Side-chain swaps in a nanobody against an Algoriphagus response regulator

The target is a response regulator receiver domain-containing protein from Algoriphagus.

Target sequence: MSESKKILVGEDSSIIINLTKNVLAFENYQMKAARNGKQVLEFLEKEPFDLILMDISMPVMDGVECTRLIRSHSNPAVSKLPIIAISGNIHNYTPEEFRRLGFDDFIQKPLDYDKVLATVKKILS

Starting nanobody, numbered sequentially along the chain: QVQLVESGGGSVQAGGSLRLSCAASGVTGSIIYMGWFRQAPGKQREFVAAILTSTGRTYYADSVKGRFTITRDNAKNTMYLQMDSLKPEDTAVYYCNALVELRPDYEEDYWGQGTQVTVSS

All structures and binding outcomes here are computed predictions, not measurements.

The first variant makes the swap D109E in the binder's CDR3, where the aspartate hydrogen-bonds to target S13 and the backbone of S14. Against the target, it is predicted to perform far better than the starting design, and it becomes the current lead. The glutamate keeps the backbone bond, adds a hydrogen bond and packing with S14, and forms a salt bridge with target R35. Its extra methylene probably supplies the reach to R35, outweighing a close approach to the negative target D12.

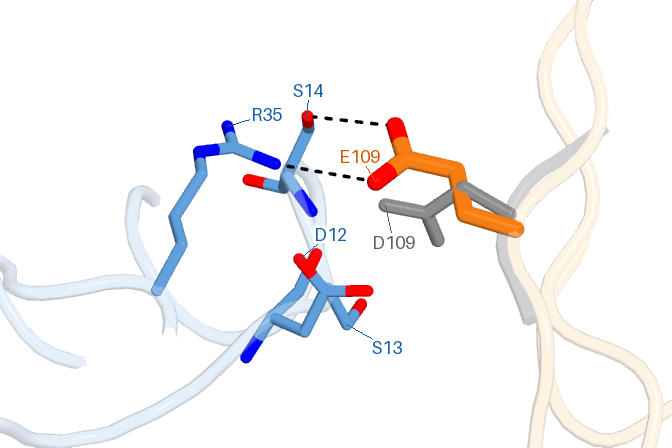
Binder D109E beside target D12, S13, S14 and R35, with the old side chain gray (overlaid on the new pose), the new one orange and target residues blue. Here and below, any dashes link polar atoms that lie close in one sampled model; a bond that most other predictions lack is treated as absent in the text.

E107D shortens a CDR3 glutamate that forms a salt bridge with target K109 but lies near the target's acidic E11 and D55. With E107D, the binder is predicted to grip better, and this variant becomes the current lead. The aspartate keeps the bridge and adds a backbone hydrogen bond with target S57, though binder D105 loses its bond to target N89. The shorter chain may hold its charge more comfortably among those acids.

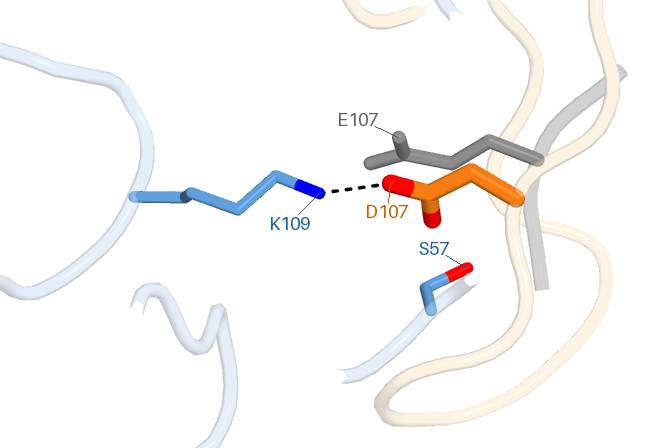
Binder E107D with target S57 and K109.

G35D replaces a CDR1 glycine that only grazes target I15. Its predicted binding is far weaker than the current lead's. The model finds no reliable pose, so there are no new contacts to read. Glycine may leave room for I15 that a charged side chain would crowd.

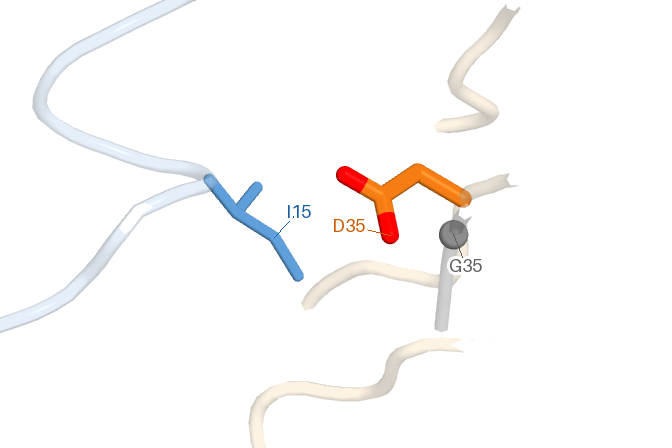
Binder G35D with target I15.

D107Q changes the CDR3 aspartate that pairs with target K109 and bonds to S57. This variant is predicted to perform far worse than the current lead. Glutamine hydrogen-bonds to K109, but the salt bridge and the S57 bond are gone, and those losses may contribute to the drop.

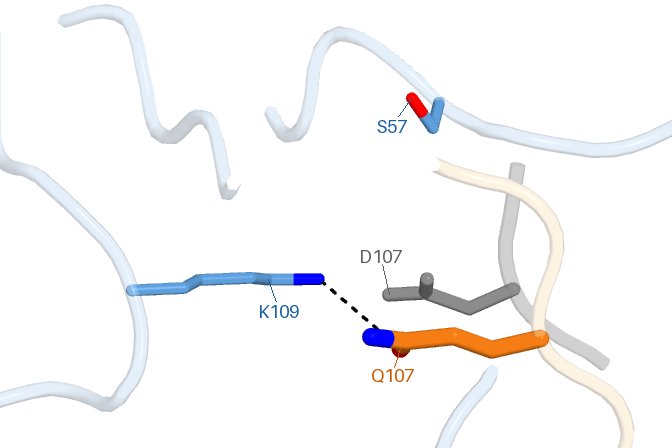
Binder D107Q with target S57 and K109.

A50I enlarges a CDR2 alanine that rests against target I15. With this swap, the modelled grip is far worse, and no trustworthy pose emerges. Isoleucine suits a hydrophobic partner chemically, so the likely problem is space: a methyl group may already fill the gap.

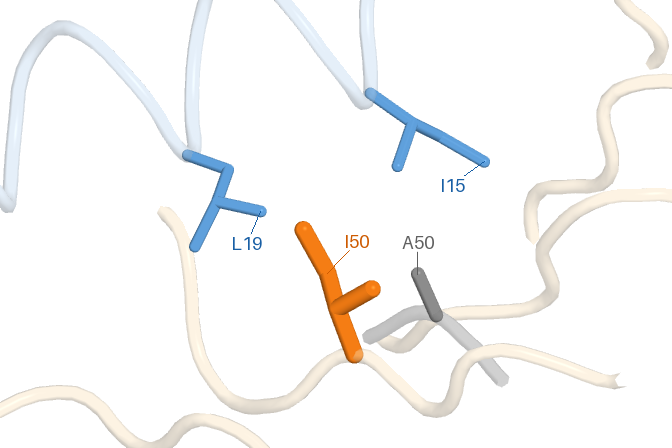
Binder A50I with target I15 and L19.

D107L puts leucine in place of the aspartate that meets target S57 and K109. Compared with the current lead, predicted binding is far weaker. Leucine makes no lasting contact with the target. Binder E109 gains packing with target S13 and S14, while binder Y33 and Y59 lose their contacts with target Y113. A purely hydrocarbon side chain probably has little to offer this charged site.

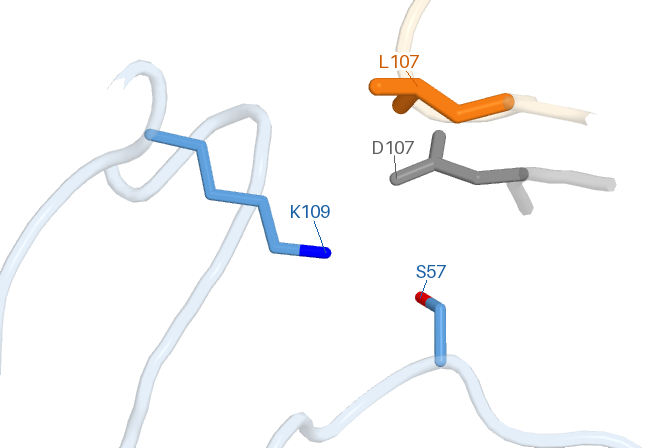
Binder D107L with target S57 and K109.

D107H exchanges the same aspartate, with its K109 bridge and S57 bond, for histidine. The variant is predicted to perform on par with the current lead, which keeps D107. Histidine hydrogen-bonds to target K109, so a negative charge is apparently not essential. Glutamine also bonds to K109 yet fares much worse, a difference the contacts do not explain.

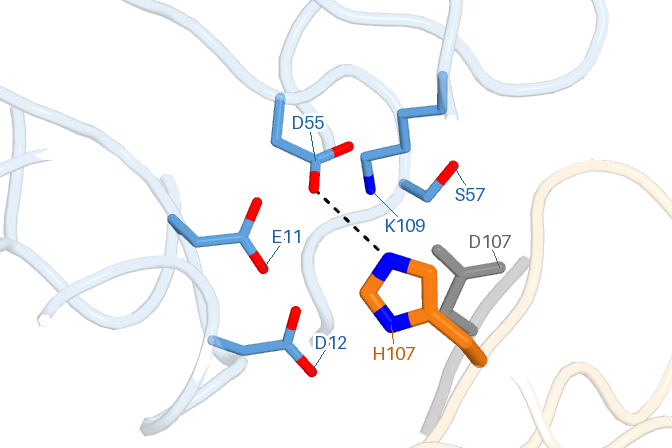
Binder D107H with target E11, D12, D55, S57 and K109.

L52Q alters a CDR2 leucine that lies against target P110. With L52Q, the expected grip is about the same, and the swap is not kept. Glutamine still meets P110, while binder E109 gains packing with target S14 and nears D12. The position seems to tolerate a flexible polar chain of roughly leucine's size.

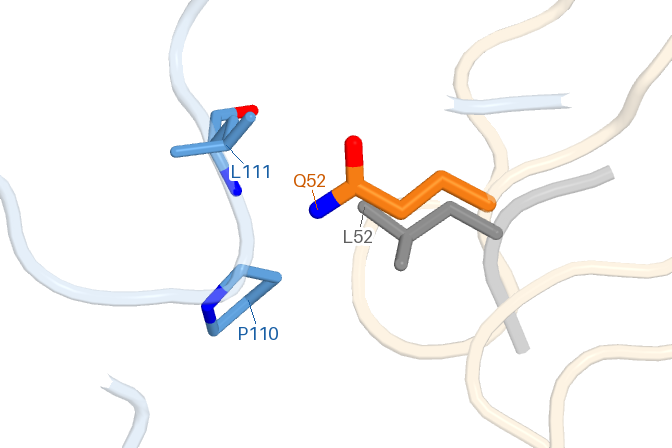
Binder L52Q with target P110 and L111.

Y59D replaces a CDR2 tyrosine that leans on target L19 and Y113. Predicted binding is equivalent to that of the current lead, which stays unchanged. Aspartate touches both residues and hydrogen-bonds to Y113, while binder Y33 loses its own bond to Y113. One bond may compensate for the other, and the aromatic ring appears dispensable.

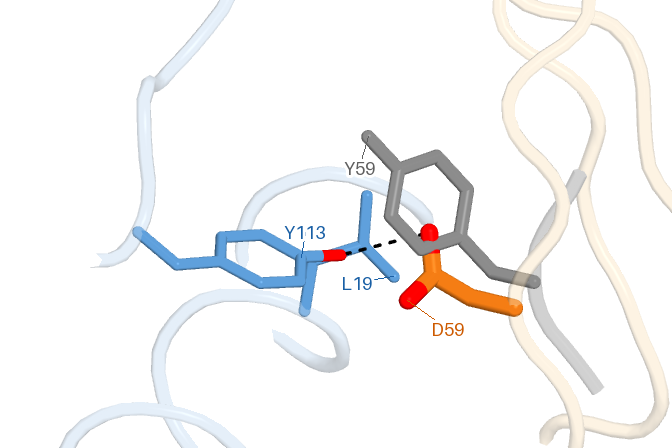
Binder Y59D with target L19 and Y113.

E109D restores the original CDR3 aspartate in place of the glutamate that engages target S14 and R35. This variant is predicted to perform far worse than the current lead. Aspartate contacts target S13 and the S14 backbone but does not reach R35, and binder Y33 loses its bond to target Y113. Since the charge is unchanged, the result again points to length.

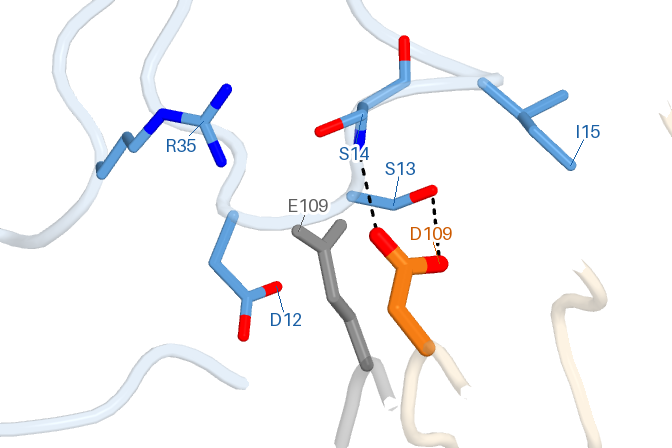
Binder E109D with target D12, S13, S14, I15 and R35.

E109K reverses the charge of that glutamate, the partner of target S14 and R35. With lysine, the binder is predicted to grip far worse, and its placement becomes uncertain. Repulsion from R35 is a plausible cause, suggesting that length helps only with a suitable charge.

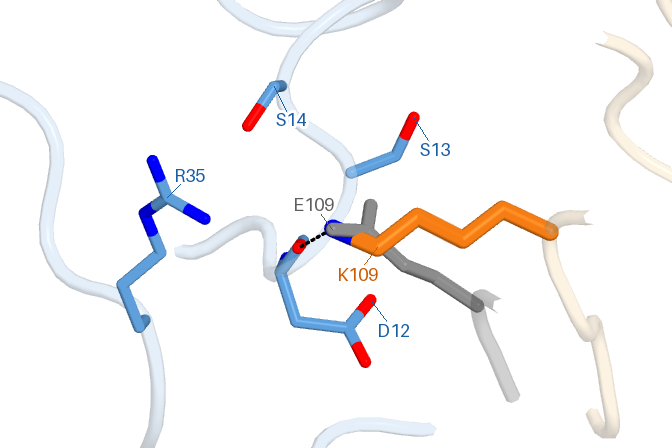
Binder E109K with target D12, S13, S14 and R35.

L52F puts an aromatic ring where the CDR2 leucine meets target P110. Relative to the current lead, computed binding is far weaker, and the model cannot settle on a pose. Aromatic rings often stack well on proline, but this one may be too bulky and rigid for a space that accepts leucine and glutamine.

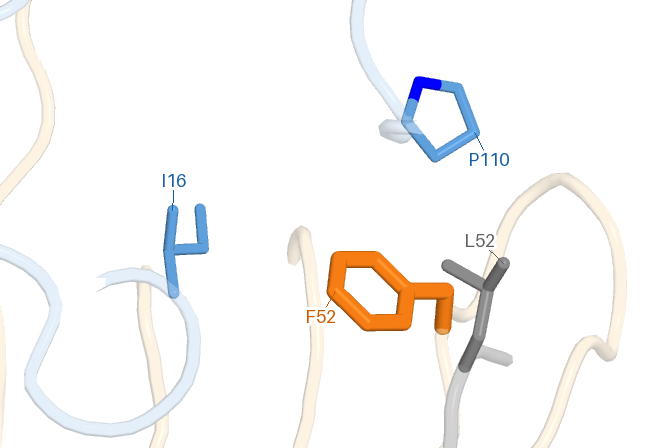
Binder L52F with target I16 and P110.

G35N gives a neutral amide to the CDR1 position where glycine brushes target I15. The variant is predicted to perform far worse than the current lead, with no dependable pose. Because aspartate and asparagine fare alike, charge alone is an unlikely explanation. Bulk, polarity near I15 or the loss of glycine's backbone freedom could each be responsible.

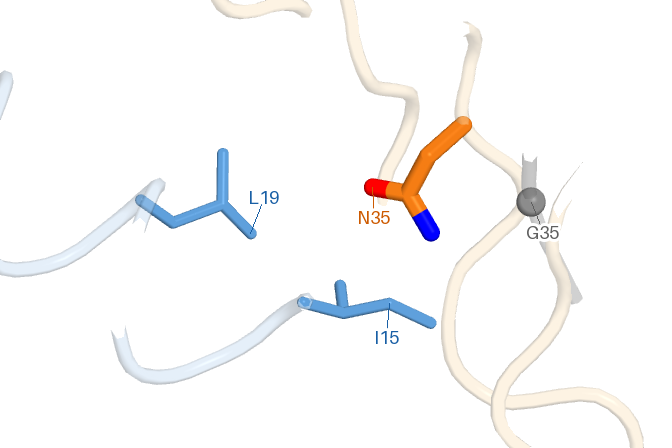
Binder G35N with target I15 and L19.

M34E changes the neighboring CDR1 methionine, which has only marginal contact with target I15. With M34E, the modelled grip is about the same, and the lead keeps methionine. Glutamate is just as peripheral, although binder Y33 and Y59 lose their contacts with target Y113. This side chain usually points into a nanobody's core, so an unchanged binding prediction does not establish that the fold tolerates a charge.

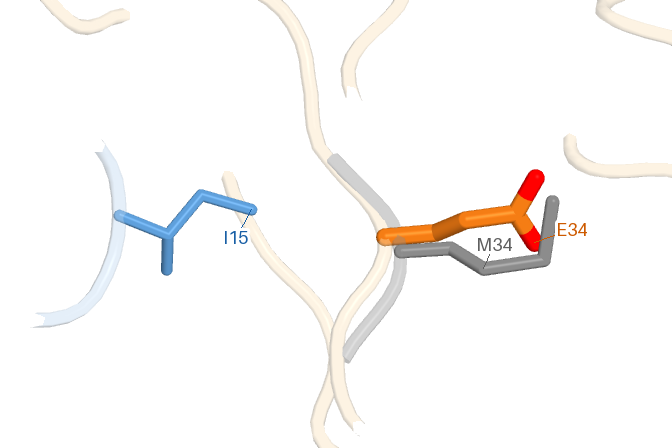
Binder M34E with target I15.

Y33F removes the hydroxyl from a CDR1 tyrosine that sits against target I15 and I16 and hydrogen-bonds to Y113. Predicted binding is weaker than the current lead's. Phenylalanine keeps the packing and adds target L19, but the hydrogen bond disappears, as does binder Y59's contact with Y113. The hydroxyl seems useful, though other variants lose that particular bond without penalty.

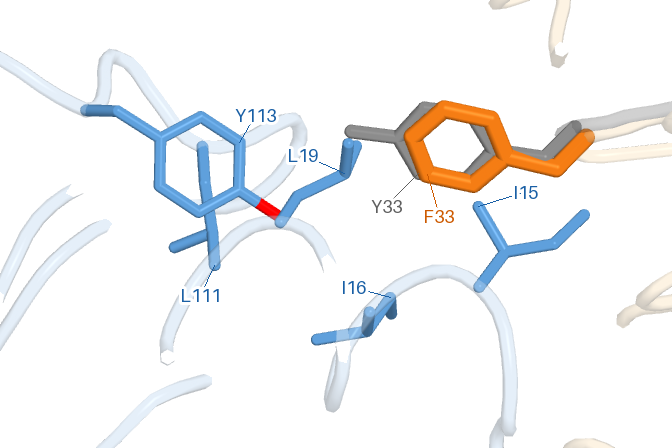
Binder Y33F with target I15, I16, L19, L111 and Y113.

L52V trims the CDR2 leucine that contacts target P110. This variant is predicted to perform better than the current lead and takes its place. Valine still meets P110, and binder Y33 now packs there too, trading its bond to target Y113 for one to the L111 backbone. Binder E109 also gains packing with target S13. The smaller residue may let Y33 settle closer, consistent with the poor result for bulky phenylalanine at position 52.

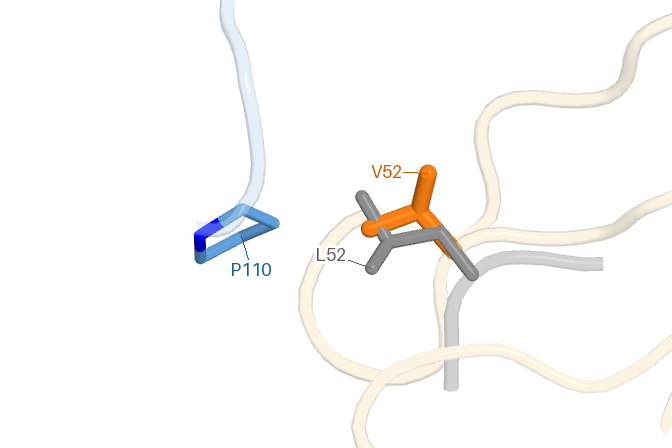
Binder L52V with target P110.

Y106F removes the hydroxyl from a CDR3 tyrosine that just skims target S57. With Y106F, the expected grip is about the same, so tyrosine stays. Phenylalanine makes equally little contact, suggesting that this hydroxyl adds little to the interface.

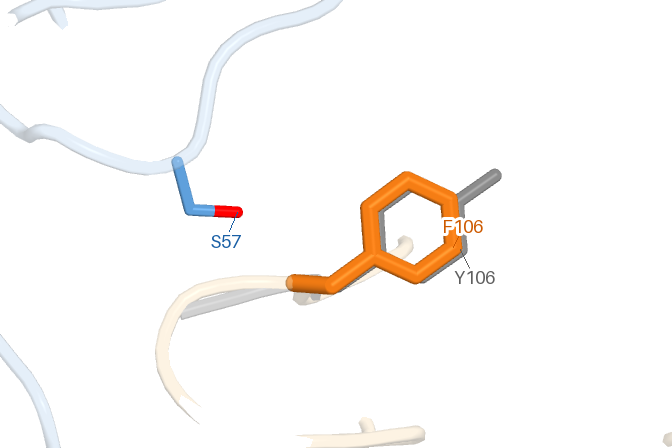
Binder Y106F with target S57.

The best design overall carries D109E, E107D and L52V. It is predicted to bind far better than the starting nanobody, with a confidently modelled interface.

Final sequence: QVQLVESGGGSVQAGGSLRLSCAASGVTGSIIYMGWFRQAPGKQREFVAAIVTSTGRTYYADSVKGRFTITRDNAKNTMYLQMDSLKPEDTAVYYCNALVELRPDYDEEYWGQGTQVTVSS

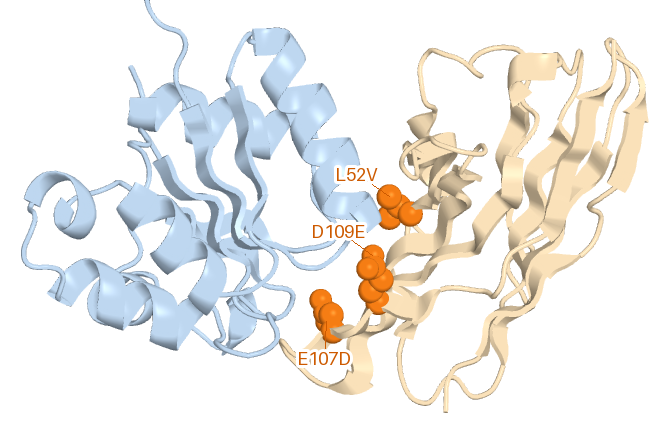
The final complex, with the target pale blue, the binder pale orange and side chains that differ from the start shown as orange spheres.

The predictions favor a binder that fits closely around the target's hydrophobic I15, I16 and L19. Binder Y33, F37, F47, A50, Y59, N97 and L99 cover this patch. Keep glycine at binder position 35 and alanine at 50, where the larger residues tried fare far worse. At 33, tyrosine is preferred over phenylalanine, and at 52, compact valine is favored against target P110 while phenylalanine is best avoided.

On the polar part of the target, the predictions favor well-placed acids in CDR3. Binder position 109 wants glutamate, which reaches target R35 while bonding to S14, rather than short aspartate or positive lysine. Position 107 favors aspartate against target K109 and S57, even with target D55 nearby. Histidine is comparable there, glutamate is less favorable, and glutamine and leucine should be avoided. Binder D105 also bonds to target S87 and the G88 backbone, though no swap tests its importance. Binder positions 34, 59 and 106 each accept the one swap tried, with no predicted gain.